A tryptophan, one of an adjacent pair on a target helix, is the most distinctive residue of this site, which also takes in a stretch of leucines and valines edged with charged side chains. The target is an HTH marR-type domain-containing protein from Couchioplanes caeruleus, possibly just one domain of it, and the binder is a 71-residue minibinder. All structures and binding changes here come from a computational model, not from observation.

Target sequence: MEAPLTRVLRERGLTPNAWWVLTELSDAGIGTVLPLGRWARRGGLPASSVTVAADLLSRRELVRCRRDSDNRRVVLAEITDAGRQLVAQVRDDLDAATADVHALFTAEERRELAALLARVVSSDADTV

Starting binder: QSYEEEAEEFEEEFEEIEKEIKKLLRRRLGKGSKKVDELAKLLLFPYFIRNGVPFRRFRRAFGEEEEEEEA

Co-folded model of the target and the binder:
Amino acid sequence: MEAPLTRVLRERGLTPNAWWVLTELSDAGIGTVLPLGRWARRGGLPASSVTVAADLLSRRELVRCRRDSDNRRVVLAEITDAGRQLVAQVRDDLDAATADVHALFTAEERRELAALLARVVSSDADTV
Amino acid sequence: QSYEEEAEEFEEEFEEIEKEIKKLLRRRLGKGSKKVDELAKLLLFPYFIRNGVPFRRFRRAFGEEEEEEEA
Repeated sequence: MEAPLTRVLRERGLTPNAWWVLTELSDAGIGTVLPLGRWARRGGLPASSVTVAADLLSRRELVRCRRDSDNRRVVLAEITDAGRQLVAQVRDDLDAATADVHALFTAEERRELAALLARVVSSDADTV
Repeated sequence: QSYEEEAEEFEEEFEEIEKEIKKLLRRRLGKGSKKVDELAKLLLFPYFIRNGVPFRRFRRAFGEEEEEEEA
């Protein structure tokens, strides 16, 4: 069962770290430029892992990367239209892959499940 | 601020949540169902992927640890 989730990302050529970078840029809004090193620290990821992810995404034109003119050690990233489209496609695939499981629950159980899942994802540092 | 402390707190919270999700699944599928563990992962992992939680946190949350010697 691990395979279906990993398969969704793998079939689209994405590592989990690349997916995280892409979704962070997508959710930050059009035209948002992010310094990758700062985001690595926020995500609890080594800087090298985020650099690898950003390079993969840039080679596929899902993000654009450039070095900051004032500090060339800072890499800035911005999502492209193609990147936003891929985020939407993967999210749709995930929804489709899990729909039958969610259908097992009553409306009350789905509310309980949603509250449980919100506890895991919601943190003060990541709250928008 | 320590990675290890935050990871341990997240892992404990995750284990509690996974346990509660399994309780919900057992109510629907019966206590003897062999699919509870697989279905719990199907509910948890896509939710984390959908919301962009860093993969390192996912690996710790599912009890799958790879070497943290990334750099």

Every substitution is in the binder. Each round is compared with the parent sequence, meaning the best design so far.

Round 1 is Leu25Glu/Gly52Arg. Leu25 rests on target Phe105, and the Gly52 backbone hydrogen-bonds to target Trp20. The pair is predicted to be very harmful, and the model cannot place the binder reliably. A charge against an aromatic ring or crowding in the loop could be responsible.

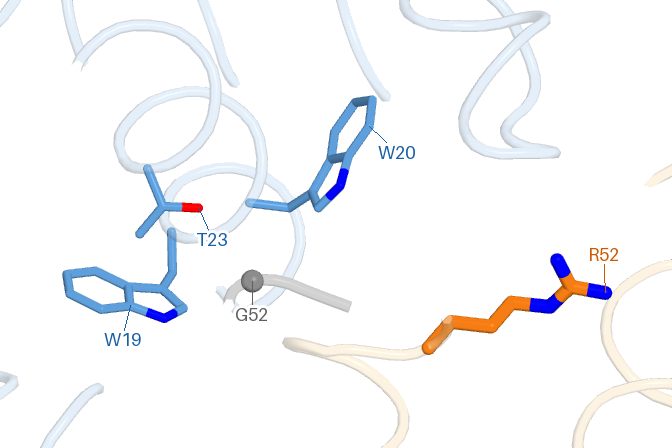
Gly52Arg overlaid on the parent's pose near target Trp19, Trp20 and Thr23, with the old side chain gray, the new one orange and target residues blue. In every panel, a dashed line is a polar contact in that particular model; the text goes by what most predictions agree on, which may be fewer bonds.

Round 2 tries Glu38Trp/Pro46Leu. Glu38 has no lasting target contact, while Pro46 sits against target Leu5 and Thr98. This is predicted to weaken binding. The pose is uncertain, though leucine may be too bulky for the proline's space.

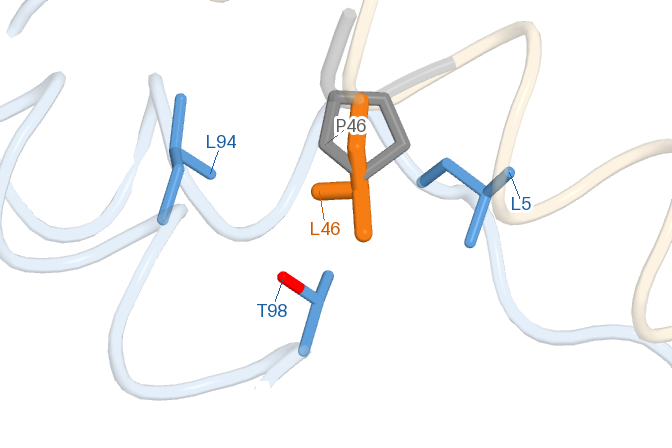
Pro46Leu beside target Leu5, Leu94 and Thr98.

In round 3, Leu24Arg/Tyr47Phe/Arg50Thr replaces side chains touching target Glu112 and Leu113, Leu117 and Val121, and Arg91 and Asp95, respectively. Predicted binding is much weaker, with no dependable pose. Threonine cannot keep the salt bridge to Asp95, which is one possible cost.

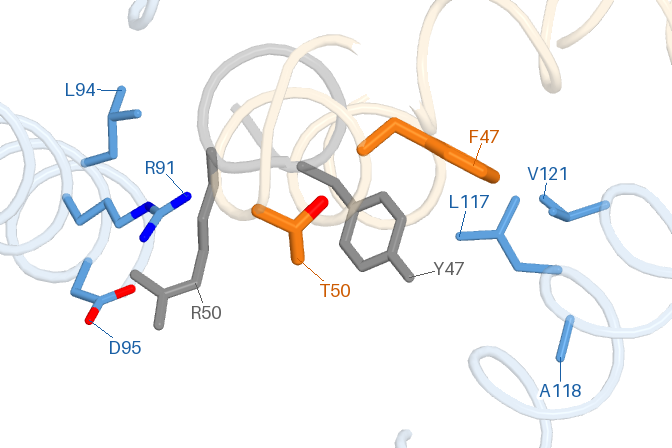
Tyr47Phe and Arg50Thr with target Arg91, Asp95, Leu117 and Val121.

Round 4 is Leu29Gln/Leu43Ile/Pro46Asn. Leu29 grazes target Leu104, Leu43 contacts target Val101, His102, Phe105 and Leu113, and Pro46 lies on target Leu5 and Thr98. The set is predicted to be harmless but no improvement, so the parent stays. The binder shifts: Gln29 meets Leu104, Ile43 loses His102, and Asn46 hydrogen-bonds to target Asp95 and Thr98. Gains and losses may cancel.

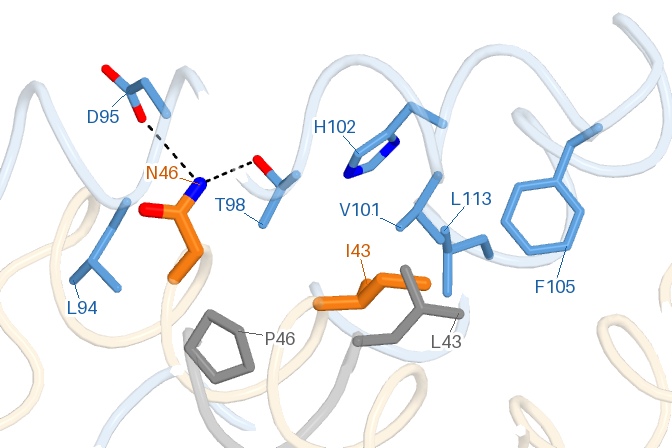
Leu43Ile and Pro46Asn among target Asp95, Thr98, Val101 and Phe105.

Round 5 makes Arg28Phe/Phe55Val. Arg28 forms a salt bridge with target Glu109 and a hydrogen bond to the target Leu104 backbone, and Phe55 touches target Pro16. A large loss of binding is predicted, and the pose is unreliable. Phenylalanine can supply neither of the arginine's polar interactions, which may contribute.

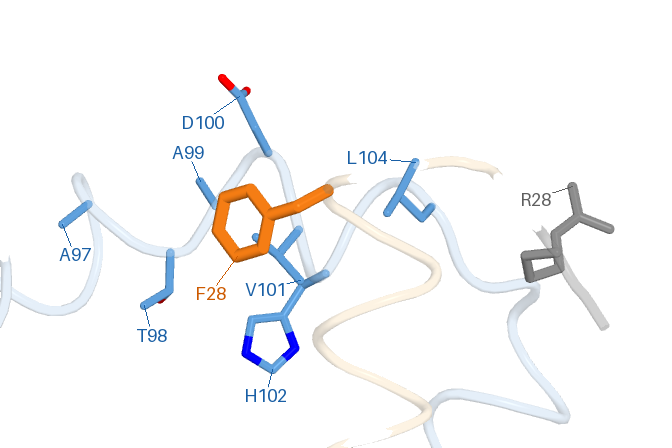
Arg28Phe overlaid on the parent's pose near target Val101, His102 and Leu104.

Round 6, Leu24Ile/Leu39Gly/Pro54Lys, alters residues lying on target Glu112 and Leu113, Val101, and Trp20 and Gly43, respectively. It is predicted to be harmful, without a trustworthy pose. Glycine removes a nonpolar side chain and may also loosen the second helix.

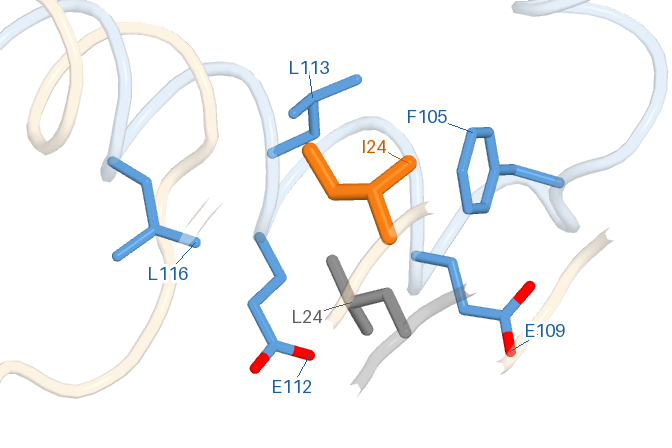
Leu24Ile overlaid on the parent's pose near target Phe105, Glu112 and Leu113.

Round 7 brings Phe10Ile/Ile21Phe/Tyr47Leu. The old residues cover target Val120, Leu113 and Leu116, and Leu117 and Val121, in that order. The trio is predicted to weaken binding greatly, and placement is uncertain. All the replacements are hydrophobic, so shape probably matters on this surface too.

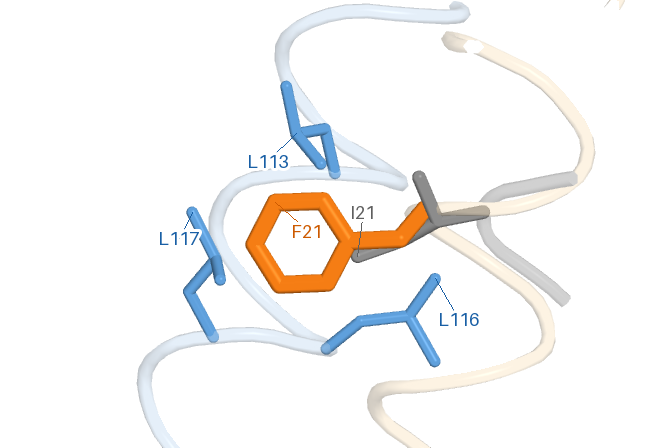
Ile21Phe overlaid on the parent's pose near target Leu113, Leu116 and Leu117.

Round 8 is Pro46Ala/Ile49Leu/Arg50Lys. Pro46 touches target Leu5 and Thr98, Ile49 target Trp19 and Leu94, and Arg50 target Arg91 and Asp95. This is predicted to be helpful and becomes the parent sequence. Ala46 keeps Leu5, Leu49 additionally reaches target Leu9, and Lys50 preserves the Asp95 salt bridge. A better fit near Trp19 is plausible, but no substitution can be credited alone.

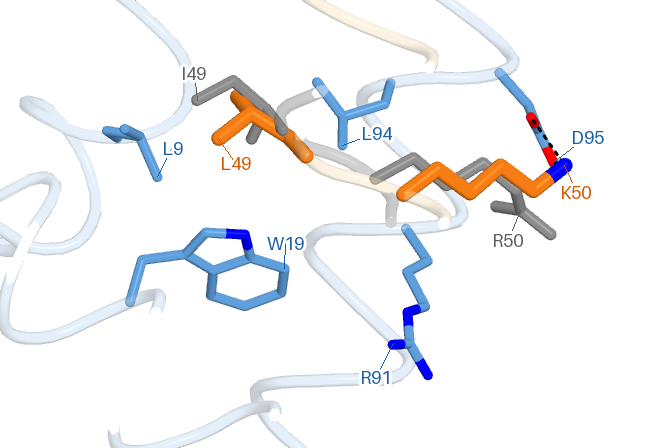
Ile49Leu and Arg50Lys with target Leu9, Trp19, Arg91, Leu94 and Asp95.

Round 9 tries Leu42Gln/Leu49Lys/Arg57Gln. Leu42 rests on target Leu5 and Thr98, Leu49 on target Leu9, Trp19 and Leu94, and Arg57 skims the target around Val121. The change is predicted to be very harmful. Gln42 hardly reaches its neighbors, Lys49 loses the Trp19 and Leu94 packing, and Gln57 only brushes target Asp124. Polar groups probably suit the two leucine sites poorly.

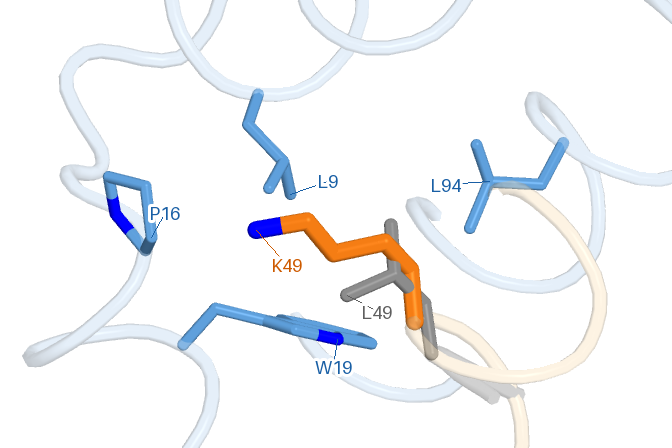
Leu49Lys among target Leu9, Pro16, Trp19 and Leu94.

Round 10 is Glu6Arg/Phe48Leu/Pro54Gln. Glu6 has no consistent partner, Phe48 contacts target Val120, and Pro54 now only grazes target Trp20. The set is predicted to strengthen binding and is carried forward. Arg6 reaches target Thr127, Leu48 retains Val120, and Gln54 lies against Trp20 while hydrogen-bonding to the target Gly43 backbone. These added contacts at the rim may explain the gain.

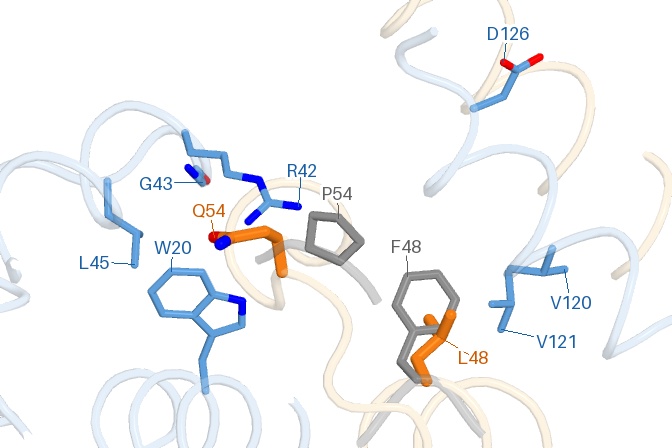
Pro54Gln and Phe48Leu with target Trp20, Gly43 and Val120.

In round 11, Asn51Gln/Gly52Leu changes a residue resting on target Val121 and one lightly touching target Trp20, Thr23 and Glu24. Binding is predicted to weaken sharply. The binder shifts, both new side chains make only glancing contact, and Gln54 leaves Trp20. As in round 1, this turn may need glycine's small size or backbone freedom.

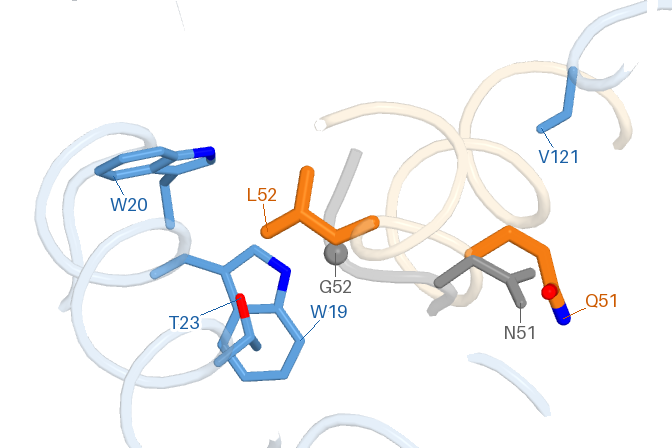
Gly52Leu and Asn51Gln near target Trp19, Trp20, Thr23 and Val121.

Round 12 makes Leu25Arg/Phe58Tyr, where the old residues contact target Phe105 and Asp124, respectively. It is predicted to be highly harmful and yields no reliable pose. Both charges have now fared badly at position 25, suggesting a nonpolar preference, though neither is tested alone.

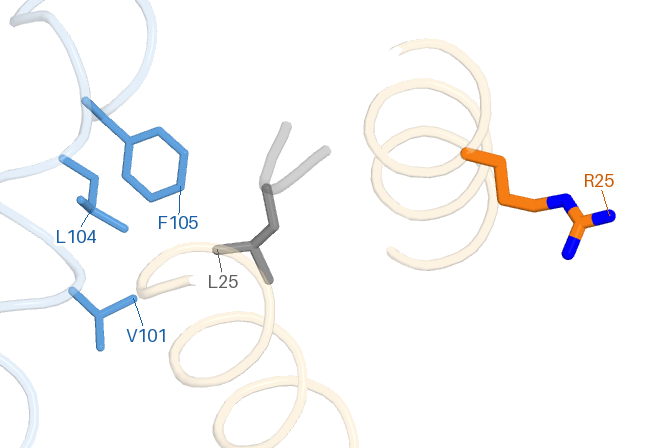
Leu25Arg overlaid on the parent's pose near target Val101, Leu104 and Phe105.

Round 13 is Glu9Arg/Glu13Val. Glu9 makes no stable contact, and Glu13 forms a salt bridge with target Arg119. The pair is predicted to be helpful and gives the new parent sequence. Arg9 only brushes target Ser123, while Val13 packs against target Val120 and Ser123, and binder Glu16 pairs with Arg119. The design seems to extend its nonpolar face while still satisfying that charge.

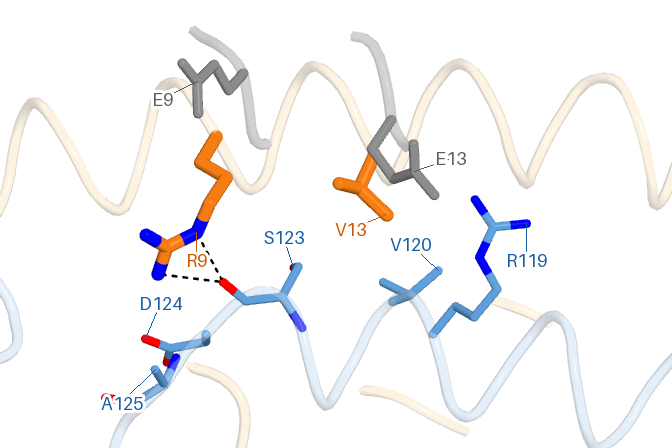
Glu13Val and Glu9Arg beside target Arg119, Val120 and Ser123.

Round 14 tries Arg6Glu/Phe45Gly/Arg56His. In this parent, Arg6 pairs with target Asp124 and hydrogen-bonds to the target Arg42 backbone, Phe45 touches target Glu2, and Arg56 hydrogen-bonds to the target Gly44 backbone. Weaker binding is predicted. His56 finds the target Gly43 backbone, but Glu6 has no partner and Gly45 makes little contact. Losing the salt bridge or putting glycine in a helix could explain it.

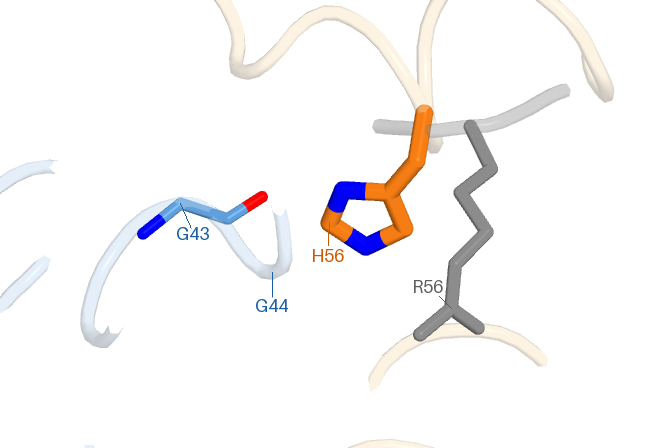
Arg56His beside target Gly43 and Gly44.

Round 15 is Tyr3His/Arg6Asn/Ile17Phe. Tyr3 lies on target Gly43 and Gly44, Arg6 engages target Arg42 and Asp124, and Ile17 contacts target Leu116, Arg119 and Val120. This is predicted to be very harmful. His3 and Asn6 largely disengage, and Phe17 reaches target Leu113 and Leu117 as the binder shifts and Ile21 leaves Leu116. The ring may push its neighbors out of place.

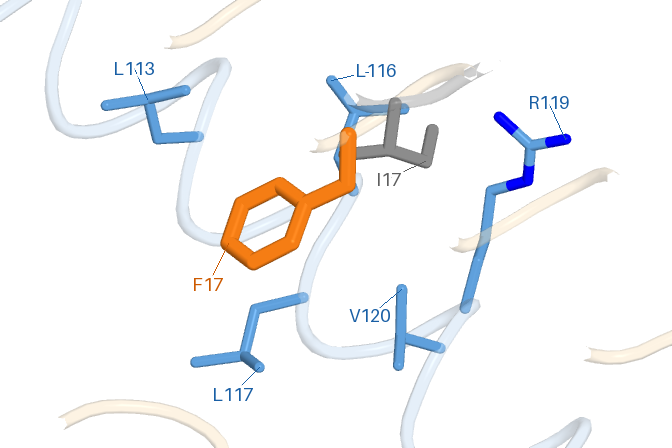
Ile17Phe among target Leu113, Leu116, Leu117 and Val120.

Round 16, Tyr3Asp/Leu24Trp/Leu25Trp, replaces the tyrosine on target Gly43 and Gly44 and both leucines on target Phe105. It is predicted to weaken binding severely, leaving the pose in doubt. Adjacent tryptophans may be too large here.

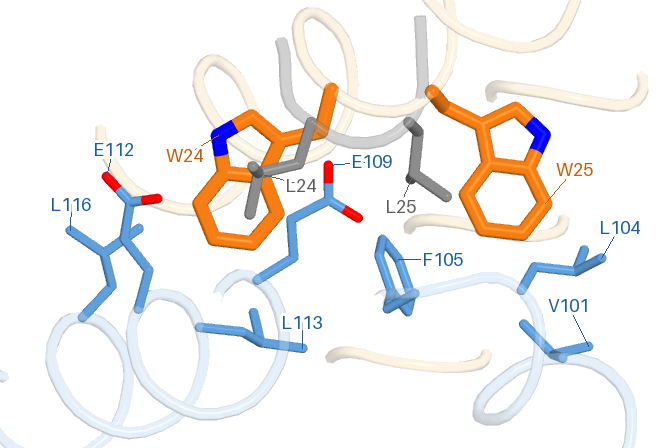
Leu24Trp and Leu25Trp near target Phe105, Glu112 and Leu113.

Round 17 makes Arg6Tyr/Tyr47Trp/Glu64Ser. Arg6 engages target Arg42 and Asp124, Tyr47 covers target Leu117, Ala118 and Val121, and Glu64 hydrogen-bonds to target Asn17. The predicted harm is large. Tyr6 touches only target Thr127, Trp47 gains a hydrogen bond to the Leu117 backbone but loses Ala118, and Ser64 detaches. The lost polar contacts may outweigh that bond.

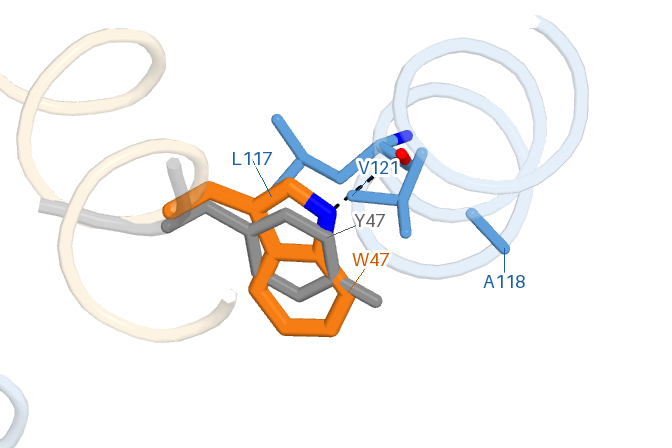
Tyr47Trp against target Leu117, Ala118 and Val121.

Round 18 is Glu20Lys/Leu42Gln/Phe62Tyr. Glu20 lies on target Leu116, and Leu42 and Phe62 both contact target Leu5. The set is predicted to be harmful. Lys20 keeps Leu116 but sits near the like charge of target Arg119, while Gln42 and Tyr62 largely give up Leu5. Repulsion and poorer packing may both contribute.

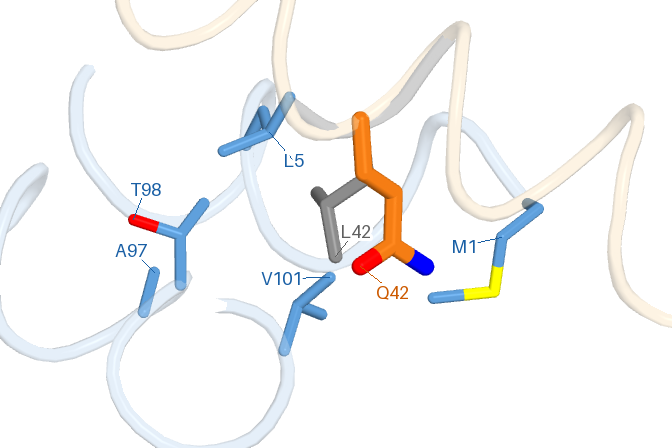
Leu42Gln near target Leu5, Thr98 and Val101.

Round 19 tries Phe14Trp/Tyr47Leu/Leu49Lys. Phe14 grazes target Val120, Tyr47 covers target Leu117, Ala118 and Val121, and Leu49 contacts target Leu94 and Trp19. Predicted binding falls steeply. Trp14 adds no contact, Leu47 trades Ala118 for Val120, and Lys49 sits against target Leu5 and Leu94. As in round 9, a charge among leucines is a likely cost.

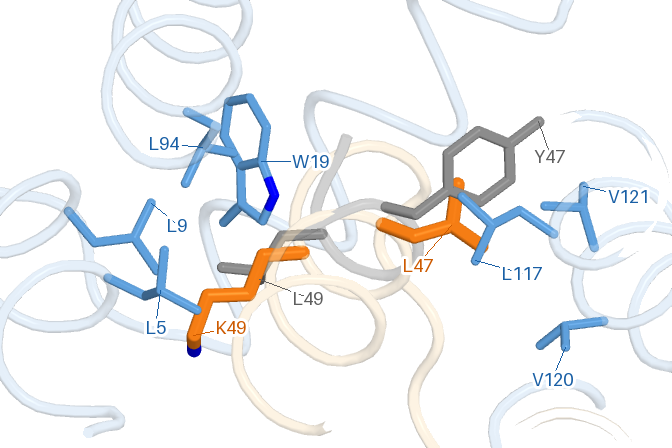
Leu49Lys and Tyr47Leu with target Leu5, Trp19, Leu94, Leu117 and Val121.

The best design overall comes from round 13 and carries Glu6Arg/Glu9Arg/Glu13Val/Pro46Ala/Phe48Leu/Ile49Leu/Arg50Lys/Pro54Gln. It is predicted to bind far better than the starting design, and its interface is modelled with confidence.

Final binder: QSYEERAERFEEVFEEIEKEIKKLLRRRLGKGSKKVDELAKLLLFAYLLKNGVQFRRFRRAFGEEEEEEEA

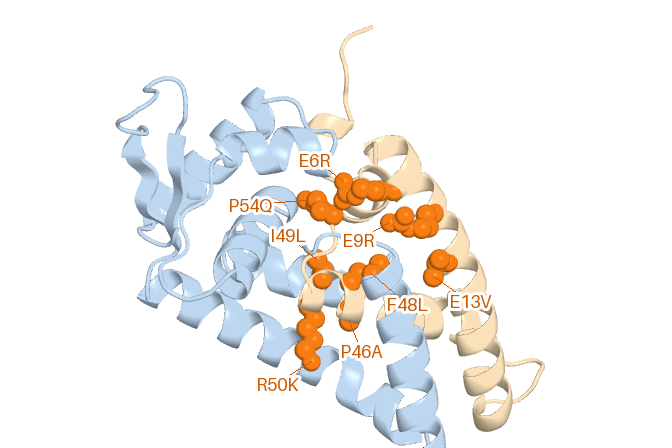
The final complex, with the target pale blue, the binder pale orange and side chains that differ from the start as orange spheres.

The predictions favor a closely fitted nonpolar core, although substitutions always come in groups, so each preference is an inference. Binder Val13, Ile17, Ile21, Leu24 and Leu25 supply medium-sized aliphatic side chains for the target surface formed by Phe105, Leu113, Leu116 and Val120. Tyr47 covers target Leu117 and Val121, and every variant replacing it fares much worse. Leucines at binder positions 42 and 49 suit target Leu5 and Leu94, with a small residue at 46 and glycine at 52 near the tryptophans.

At the rim, the predictions favor complementary polar groups: binder Arg6 for target Asp124, Glu16 for target Arg119, Arg28 for target Glu109, Lys50 for target Asp95, and Glu64 for target Asn17. They disfavor charges at binder positions 25 and 49, glutamine at 42, larger rings in the first helix's core, glycine within the second helix, and a positive charge beside target Arg119.